# Side-chain swaps in a minibinder for ribosomal protein S18-alanine N-acetyltransferase

The target was ribosomal protein S18-alanine N-acetyltransferase from Anaerolineae.

Target sequence: MTQPIPFKIIPLTIEDLPAAAAIETAAYATHPPQRDYQRELNSDLAHYLALRVLFTTLYDSPSDSSLAKLVGVAGFWLLADEIHVVTIAVEPHWKGLGLGEWLFIALLEAGQAAGGQIATLEVRPSNRSALSLYRKYGFEETGRRKAYYPDNEDALILTTPPLADPAYQAFLAAQKIELRQKLSKIEIDQFL

Starting minibinder: MTKEELIAMFKAAKANVEAGRPDLDQMEVTHTNMEAYLEKNDDAELRALYKELIEMMRSNFIKQ

Computed backbone of the complex, before any changes:
């Protein structure tokens, strides 16, 4: 029994690129990344997901996707069966609702489906909210890179246990159920 | 591709990184060919270079 939610996650498209760049700039306002999305979408190694909100103010059958607004982007690279997380960004007006977590689980699932056995990432020690999210999802520190970012901040290297571990999969499934319940209660029309 | 060719590809990619001109296309081709070789051949030297290639790709192209 799956509760419907007004959010959809699909592969990022070339048409999404200006909006995706704007979301990352807004979400990472202090330290916006510089990405060549067009180059990365041509790669067999890079995978990007679009989080879209589906407004129901108009009744349209096959053009419902034309009313969908891009509100989040996630991306990873699949290298040596490892999911290297490169971004999780939600448009600022949509933050605080669990959408970042929802998108993050989708990234892990997509990476695992693509052949990933673990997930790993670099994160600023100063990014407390991201650290909290990653630790909740079983990421543990496995390394540190000195002066990694352009402003000379170090990067922590965080890595999951094996994704195929049944306990980890049960954890992800439980989080998805909980998040879906939260997301089903959001009144999206107030964001028009 | 032979082991010797893969080592040469790796060295060329590394030289470009050291010159301040990292080349993502070059690294992706090198990665794909090393991965294919290592799936069929267990080689400790090439596996070490493959891990080093992944680290160069992370530090030059995969940032948040």
């Amino acid at each position: 029994m799956t509760q419907p939610i007004p959010f959809k996650i699909i592969p990022l498209t070339i048409e999404d690129l200006p909006a995706a760049a704007a979301i990352e700039t807004a979400a990472y306002a202090t330290h916006p990344p510089q990405r060549d999305y067009q180059r990365e979408l041509n790669s067999d190694l890079a995978h990007y997901l679009a989080l879209r909100v589906l407004f129901t103010t108009l009744y349209d059958s096959p053009s419902d996707s034309s009313l969908a607004k891009l509100v989040g982007v996630a991306g990873f690279w699949l290298l040596a069966d490892e999911i290297h997380v490169v971004t999780i960004a939600v448009e600022p007006h949509w933050k605080g609702l669990g959408l970042g977590e929802w998108l993050f689980i989708a990234l892990l699932e997509a990476g695992q489906a693509a052949g990933g056995q673990i997930a790993t990432l670099e994160v600023r020690p100063s990014n407390r909210s991201a650290l909290s999210l990653y630790r909740k999802y079983g990421f543990e520190e496995t390394g540190r890179r000195k002066a990694y970012y352009p402003d000379n901040e170090d990067a922590l290297i965080l890595t999951t246990p094996p994704l195929a571990d049944p306990a980890y999969q049960a954890f992800l499934a439980a989080q998805k159920i909980e998040l879906r319940q939260k997301l089903s209660k959001i009144e999206i029309d107030q964001f028009l | 591709m032979t082991k010797e060719e893969l080592i040469a590809m790796f060295k060329a990619a590394k030289a470009n990184v050291e010159a301040g001109r990292p080349d993502l296309d070059q690294m992706e081709v090198t990665h794909t060919n090393m991965e294919a070789y290592l799936e069929k051949n267990d080689d400790a030297e090439l596996r070490a270079l493959y891990k080093e290639l992944i680290e160069m790709m992370r530090s030059n192209f995969i940032k948040q």

Every structure and effect on binding described here was computed, not measured.

## Round 1: Leu24Asp

Checked in silico, Leu24Asp looked like a major downgrade from the starting design. Leu24, in the binder's second helix, had rested against the target's Arg39 and Trp77. The variant could not be placed reliably, but a short, charged aspartate is probably a poor partner for a tryptophan ring.

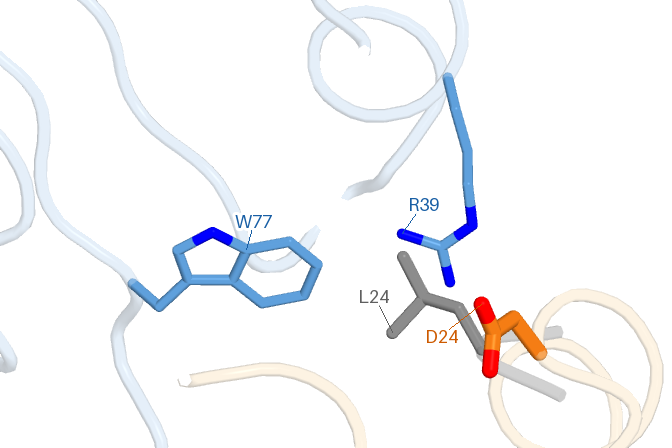
Leu24Asp beside Arg39 and Trp77, with the old side chain gray, the new one orange and target residues blue. Throughout, dashed lines are the polar contacts of just the one model drawn; the text counts only contacts that most of the models share.

## Round 2: Asp25Gly

Relative to the parent sequence, Asp25Gly was predicted to be detrimental to binding. Asp25, also in helix 2, had formed a salt bridge with target Arg39. Glycine cannot supply that charge and tends to loosen helices, though no dependable structure emerged to show what mattered.

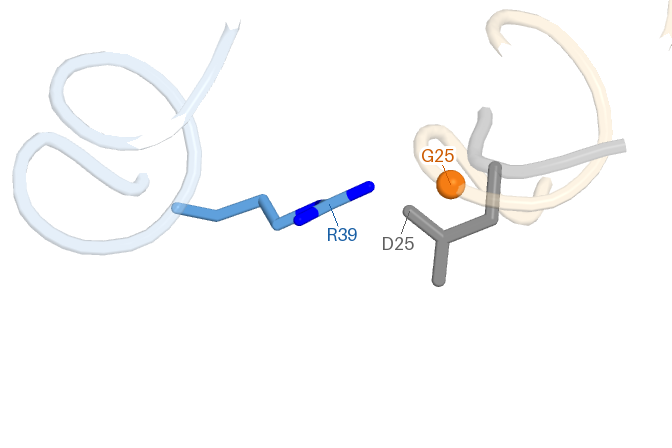
Asp25Gly beside target Arg39.

## Round 3: Leu24Gly and Ile62Met

Following Leu24Gly and Ile62Met, the modelled complex showed impaired binding. Glycine removed the side chain that had met target Arg39 and Trp77, while Ile62, in the binder's tail loop, had touched target Trp77, His84 and Val86. The new arrangement was uncertain, and either swap could have been responsible.

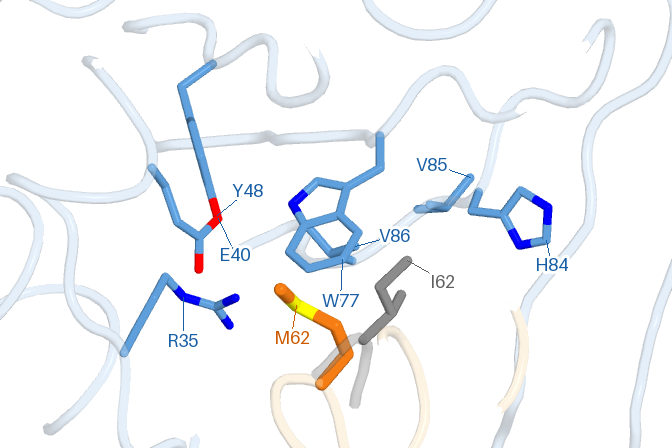
Ile62Met with target Trp77, His84 and Val86.

## Round 4: Glu35Phe and Gln64Tyr

The affinity of the variant with Glu35Phe and Gln64Tyr was estimated to be far lower than the parent sequence's. Glu35 in helix 2 had only grazed target Ala80, and the terminal Gln64 had brushed target Arg35 and Val86. These faint contacts did not explain the drop, and the variant had no clear placement.

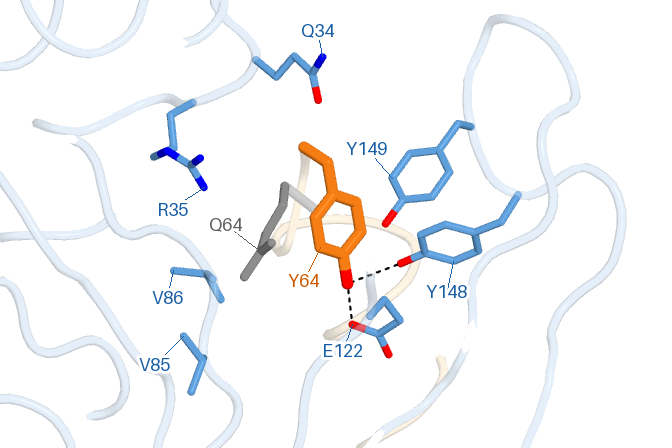
Gln64Tyr near target Arg35, Val86 and Tyr148.

## Round 5: His31Glu and Lys63Tyr

In silico, His31Glu with Lys63Tyr looked like a severe downgrade. The binder's His31, in helix 2, had lain against target Leu45 and Leu79, and Lys63 in the tail against target Tyr148. A carboxylate may suit those leucines poorly, but with paired swaps and no trustworthy structure, the cause stayed open.

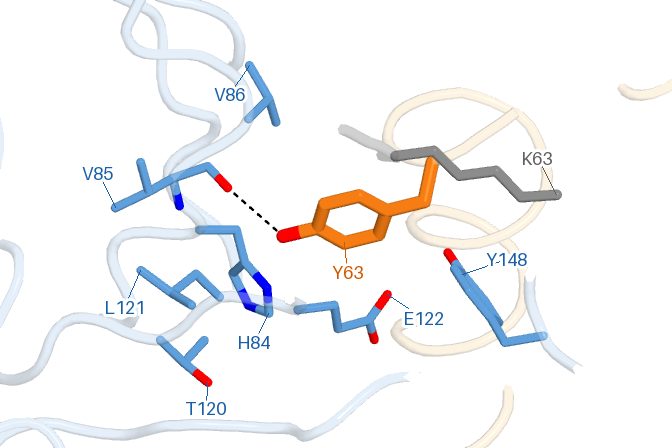
Lys63Tyr among target His84, Glu122 and Tyr148.

## Round 6: Ile54Val and Lys63His

Ile54Val with Lys63His was predicted to be roughly neutral for binding. In helix 3, the smaller valine kept isoleucine's contact with target Leu79 but lost Ala80. Histidine leaned on target Tyr148 as lysine had, and binder His31 gained a hydrogen bond to the target's Ala80 backbone. Gains and losses may have balanced, and the parent sequence stayed unchanged.

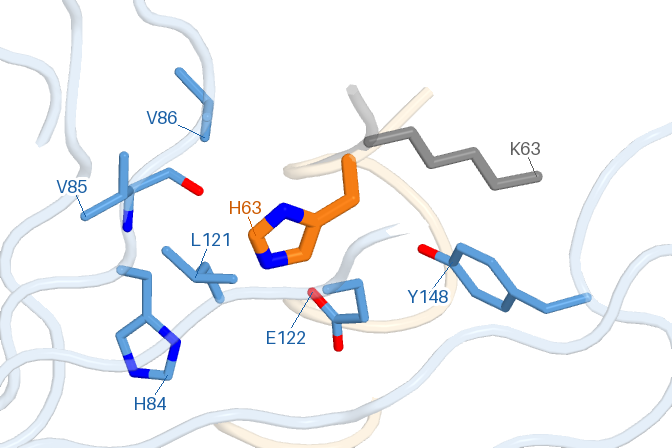
Lys63His near target His84, Glu122 and Tyr148.

## Round 7: Leu24Thr

After Leu24Thr, the computed complex showed weaker binding. Threonine is shorter and more polar than leucine and less comfortable in a helix. It probably covered target Arg39 and Trp77 less well, although its contacts could not be established.

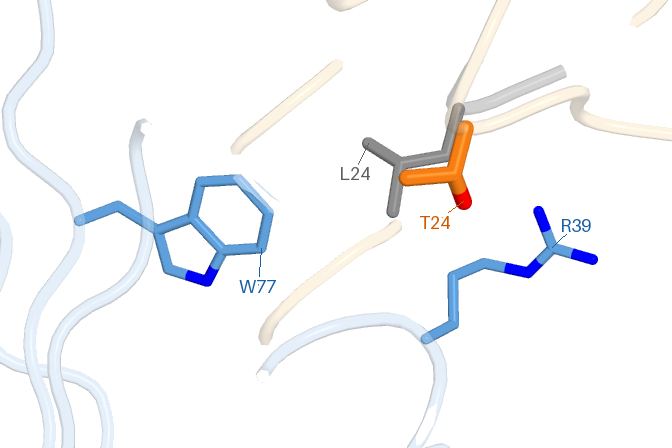
Leu24Thr beside target Arg39 and Trp77.

## Round 8: Lys63Asn

The Lys63Asn variant's estimated affinity was lower than the parent sequence's. Lysine's long chain had rested on target Tyr148. No reliable geometry emerged for asparagine, which may offer too little reach or surface for that ring.

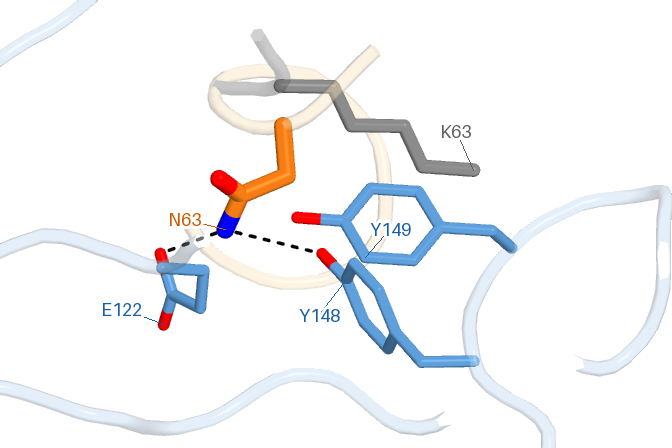
Lys63Asn with target Glu122, Tyr148 and Tyr149.

## Round 9: Asp25Trp

Tested computationally, Asp25Trp looked like a downgrade. The binder's position became uncertain, but tryptophan, like glycine, cannot form a salt bridge with target Arg39. Similar results from such different side chains suggested that the missing charge mattered.

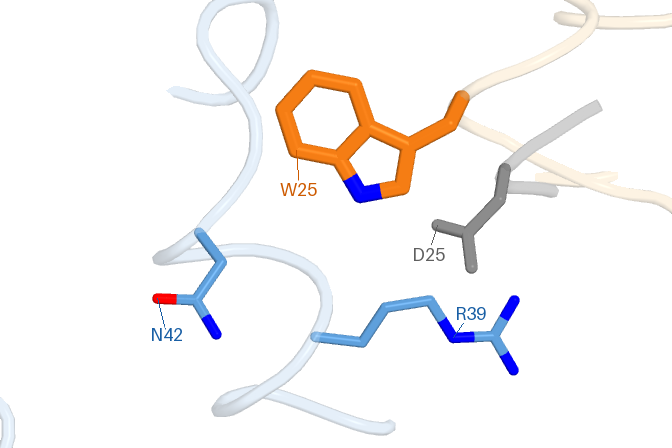
Asp25Trp near target Arg39 and Asn42.

## Round 10: Met57Gly

Met57Gly was predicted to be highly detrimental to binding. From helix 3, methionine had covered the target's hydrophobic Trp77 and Leu79. The variant gave no convincing complex; glycine probably left that patch bare and may also have destabilized the helix.

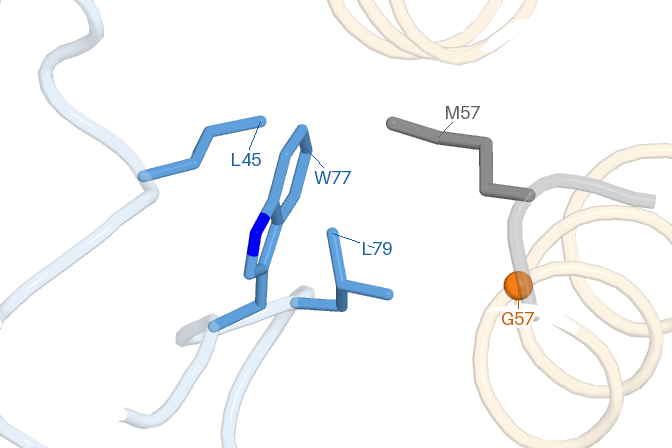
Met57Gly with target Leu45, Trp77 and Leu79.

## Round 11: His31Val

Following His31Val, modelled binding was impaired. Histidine had sat against target Leu45 and Leu79, and valine's contacts were unresolved. Hydrophobicity alone was apparently not enough, perhaps because valine lacks the ring's reach and hydrogen-bonding ability. The starting design remained the parent sequence.

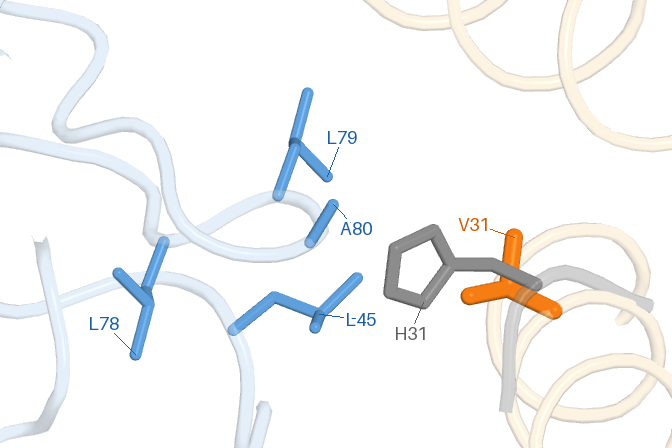
His31Val beside target Leu45, Leu79 and Ala80.

## Round 12: Glu35Lys and Arg58Lys

With Glu35Lys and Arg58Lys, affinity was estimated to be far higher than the parent sequence's. Arg58 in helix 3 had contacted target His84, hydrogen-bonded to Thr120 and formed a salt bridge with Glu122. Lys58 paired with target Glu82 instead and lay against Leu79 and His84, still near the like-charged Arg145. Lys35 only skimmed target Leu78 and Ala80.

Elsewhere, binder His31 gained a hydrogen bond to the target's Ala80 backbone, while binder Ile62 let go of target His84 and Val86. The new salt bridge may have helped, but neither swap was tested alone. Both were carried forward.

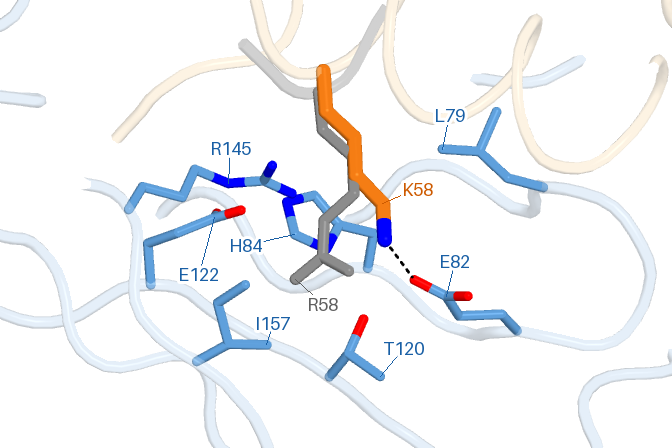
Arg58Lys among target Glu82, His84, Glu122 and Arg145.

## Round 13: Ile54Leu and Glu55Asp

Checked in silico, Ile54Leu with Glu55Asp looked like a major downgrade from the new parent sequence. Leucine scarcely reached target Leu79, where isoleucine had nestled, and the shorter aspartate lost glutamate's salt bridge to target Arg145.

Binder Asp25 also lost its bridge to target Arg39, and binder Glu28 traded packing against target Trp77 for Ser43. New contacts from binder Phe61 to target Arg39 and Trp77 apparently did not compensate.

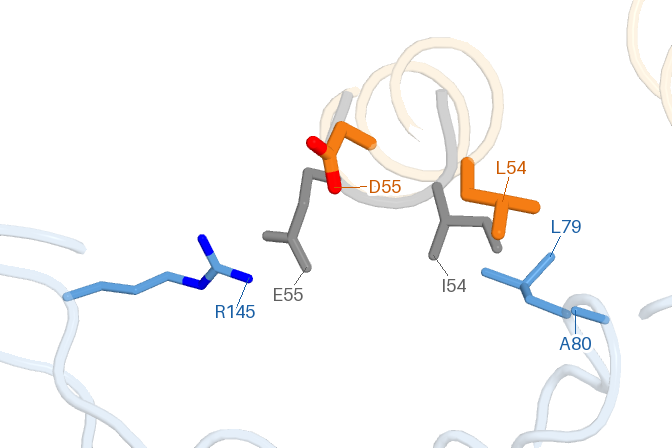
Ile54Leu and Glu55Asp with target Leu79, Ala80 and Arg145.

## Round 14: Ile62Tyr

Ile62Tyr was predicted to be detrimental to binding. Isoleucine had been lying on target Trp77 and Leu79, whereas tyrosine settled against Tyr148 and Tyr149. Other contacts appeared, including binder Met57 with target Trp77 and a backbone hydrogen bond from binder Lys58 to target Tyr148, so the contacts did not clearly explain the decline.

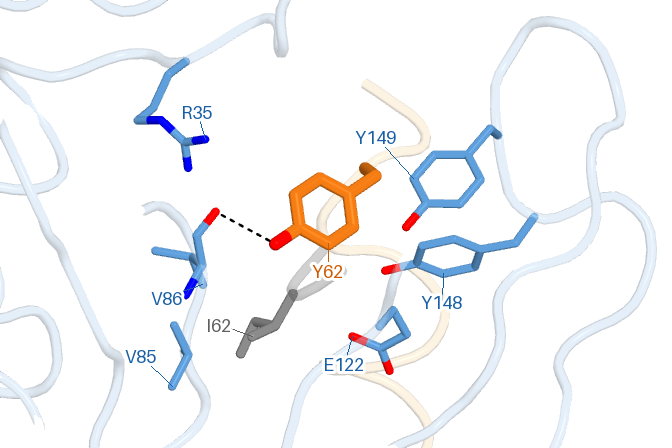
Ile62Tyr near target Tyr148 and Tyr149, with the old binder overlaid on the new pose.

## Round 15: Leu24Trp and His31Met

Following Leu24Trp and His31Met, the modelled complex showed greatly impaired binding. Tryptophan may have been too bulky for leucine's place by target Arg39 and Trp77, and methionine's side chain cannot reproduce histidine's hydrogen bond to target Ala80. Without a settled structure, both explanations remained guesses.

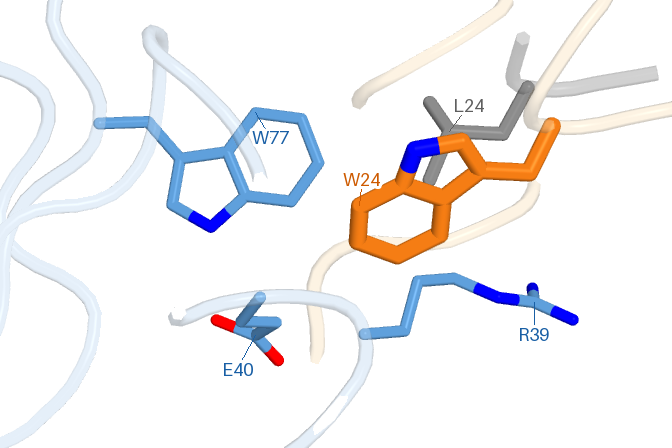
Leu24Trp beside target Arg39, Glu40 and Trp77.

## Round 16: Asp25Trp and His31Trp

Estimated affinity with Asp25Trp and His31Trp was far below the parent sequence's. The former, already unfavorable alone in the starting design, removed a charge partner for target Arg39. The latter may have crowded target Leu45, Leu79 and Ala80, though the variant's placement was unclear.

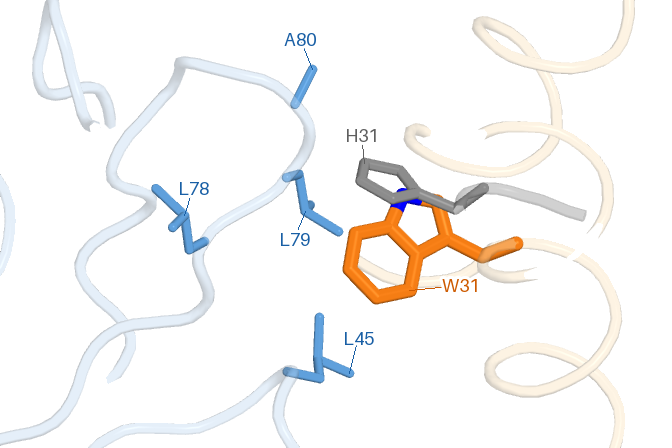
His31Trp with target Leu45, Leu79 and Ala80.

## Round 17: Phe61Leu

In silico, Phe61Leu looked like an upgrade. Phenylalanine in the tail had made no lasting target contact, whereas leucine tucked against target Trp77 and Val86, perhaps because a smaller, branched side chain fitted there more easily.

Binder Glu28, Met57 and Lys58 gained packing against target Ser43, Trp77 and Glu82 respectively, while binder Ile62 left target Trp77 and Leu79. The swap joined the parent sequence.

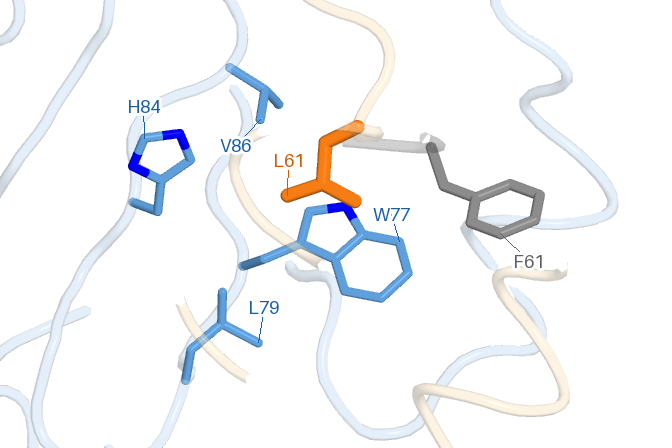
Phe61Leu among target Trp77, Leu79, His84 and Val86.

## Round 18: Ile54Val and Ser59Ile

Relative to the parent sequence, Ile54Val with Ser59Ile was predicted to be beneficial for binding. Valine preserved the contact with target Leu79. Further along helix 3, Ile59 replaced serine's hydrogen bond to target Arg145 with packing and kept the backbone hydrogen bond to target Tyr148. Binder Glu28 and Lys58 shed some packing.

Covering the arginine's hydrocarbon stem may have helped, since Ile54Val had earlier been part of a neutral pair, but neither swap was isolated. Both were kept.

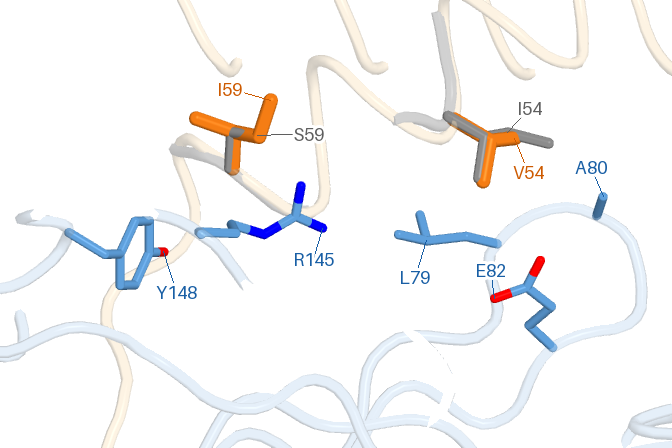
Ile54Val and Ser59Ile with target Leu79, Arg145 and Tyr148.

## The resulting design

The best variant combined Glu35Lys, Ile54Val, Arg58Lys, Ser59Ile and Phe61Leu. Its predicted binding ranked far above the start's, and its interface was modelled with confidence.

Final sequence: MTKEELIAMFKAAKANVEAGRPDLDQMEVTHTNMKAYLEKNDDAELRALYKELVEMMKINLIKQ

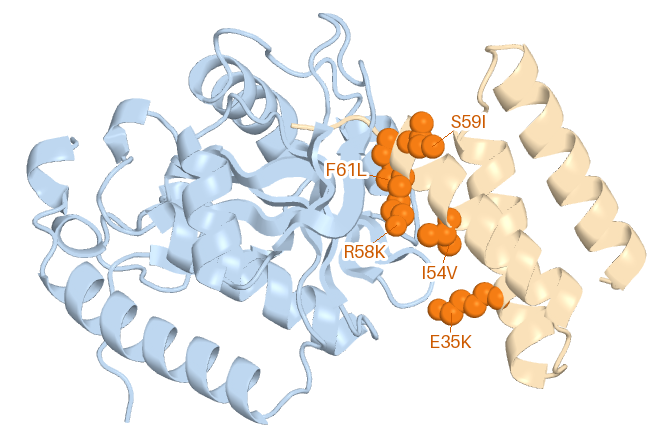
The final complex, with the target pale blue, the binder pale orange and side chains that differ from the start as orange spheres.

## What this target wants from a binder

The predictions favored hydrophobic cover for the target's Trp77, Leu79 and Val86, supplied by binder Leu24, Val54, Met57 and Leu61. They also favored histidine at binder position 31, which met target Leu45 and Leu79 while hydrogen-bonding to the Ala80 backbone.

Around that core, the preferred design matched charges: binder Asp25 and Glu28 with target Arg39, binder Glu55 with target Arg145, and binder Lys58 and Lys63 with target Glu82 and Glu122 respectively. Binder Ile59 added packing against target Arg145, though, like Lys35, Val54 and Lys58, it was favored only as part of a pair.

On the binder, the predictions argued against short polar residues at 24, losing the acid at 25, valine at 31, glycine at 57, tyrosine at 62 and asparagine at 63. Every variant that introduced phenylalanine, tyrosine or tryptophan ranked lower, and even the conservative pairing of Ile54Leu and Glu55Asp was strongly disfavored, suggesting that shape and reach matter here alongside chemical class.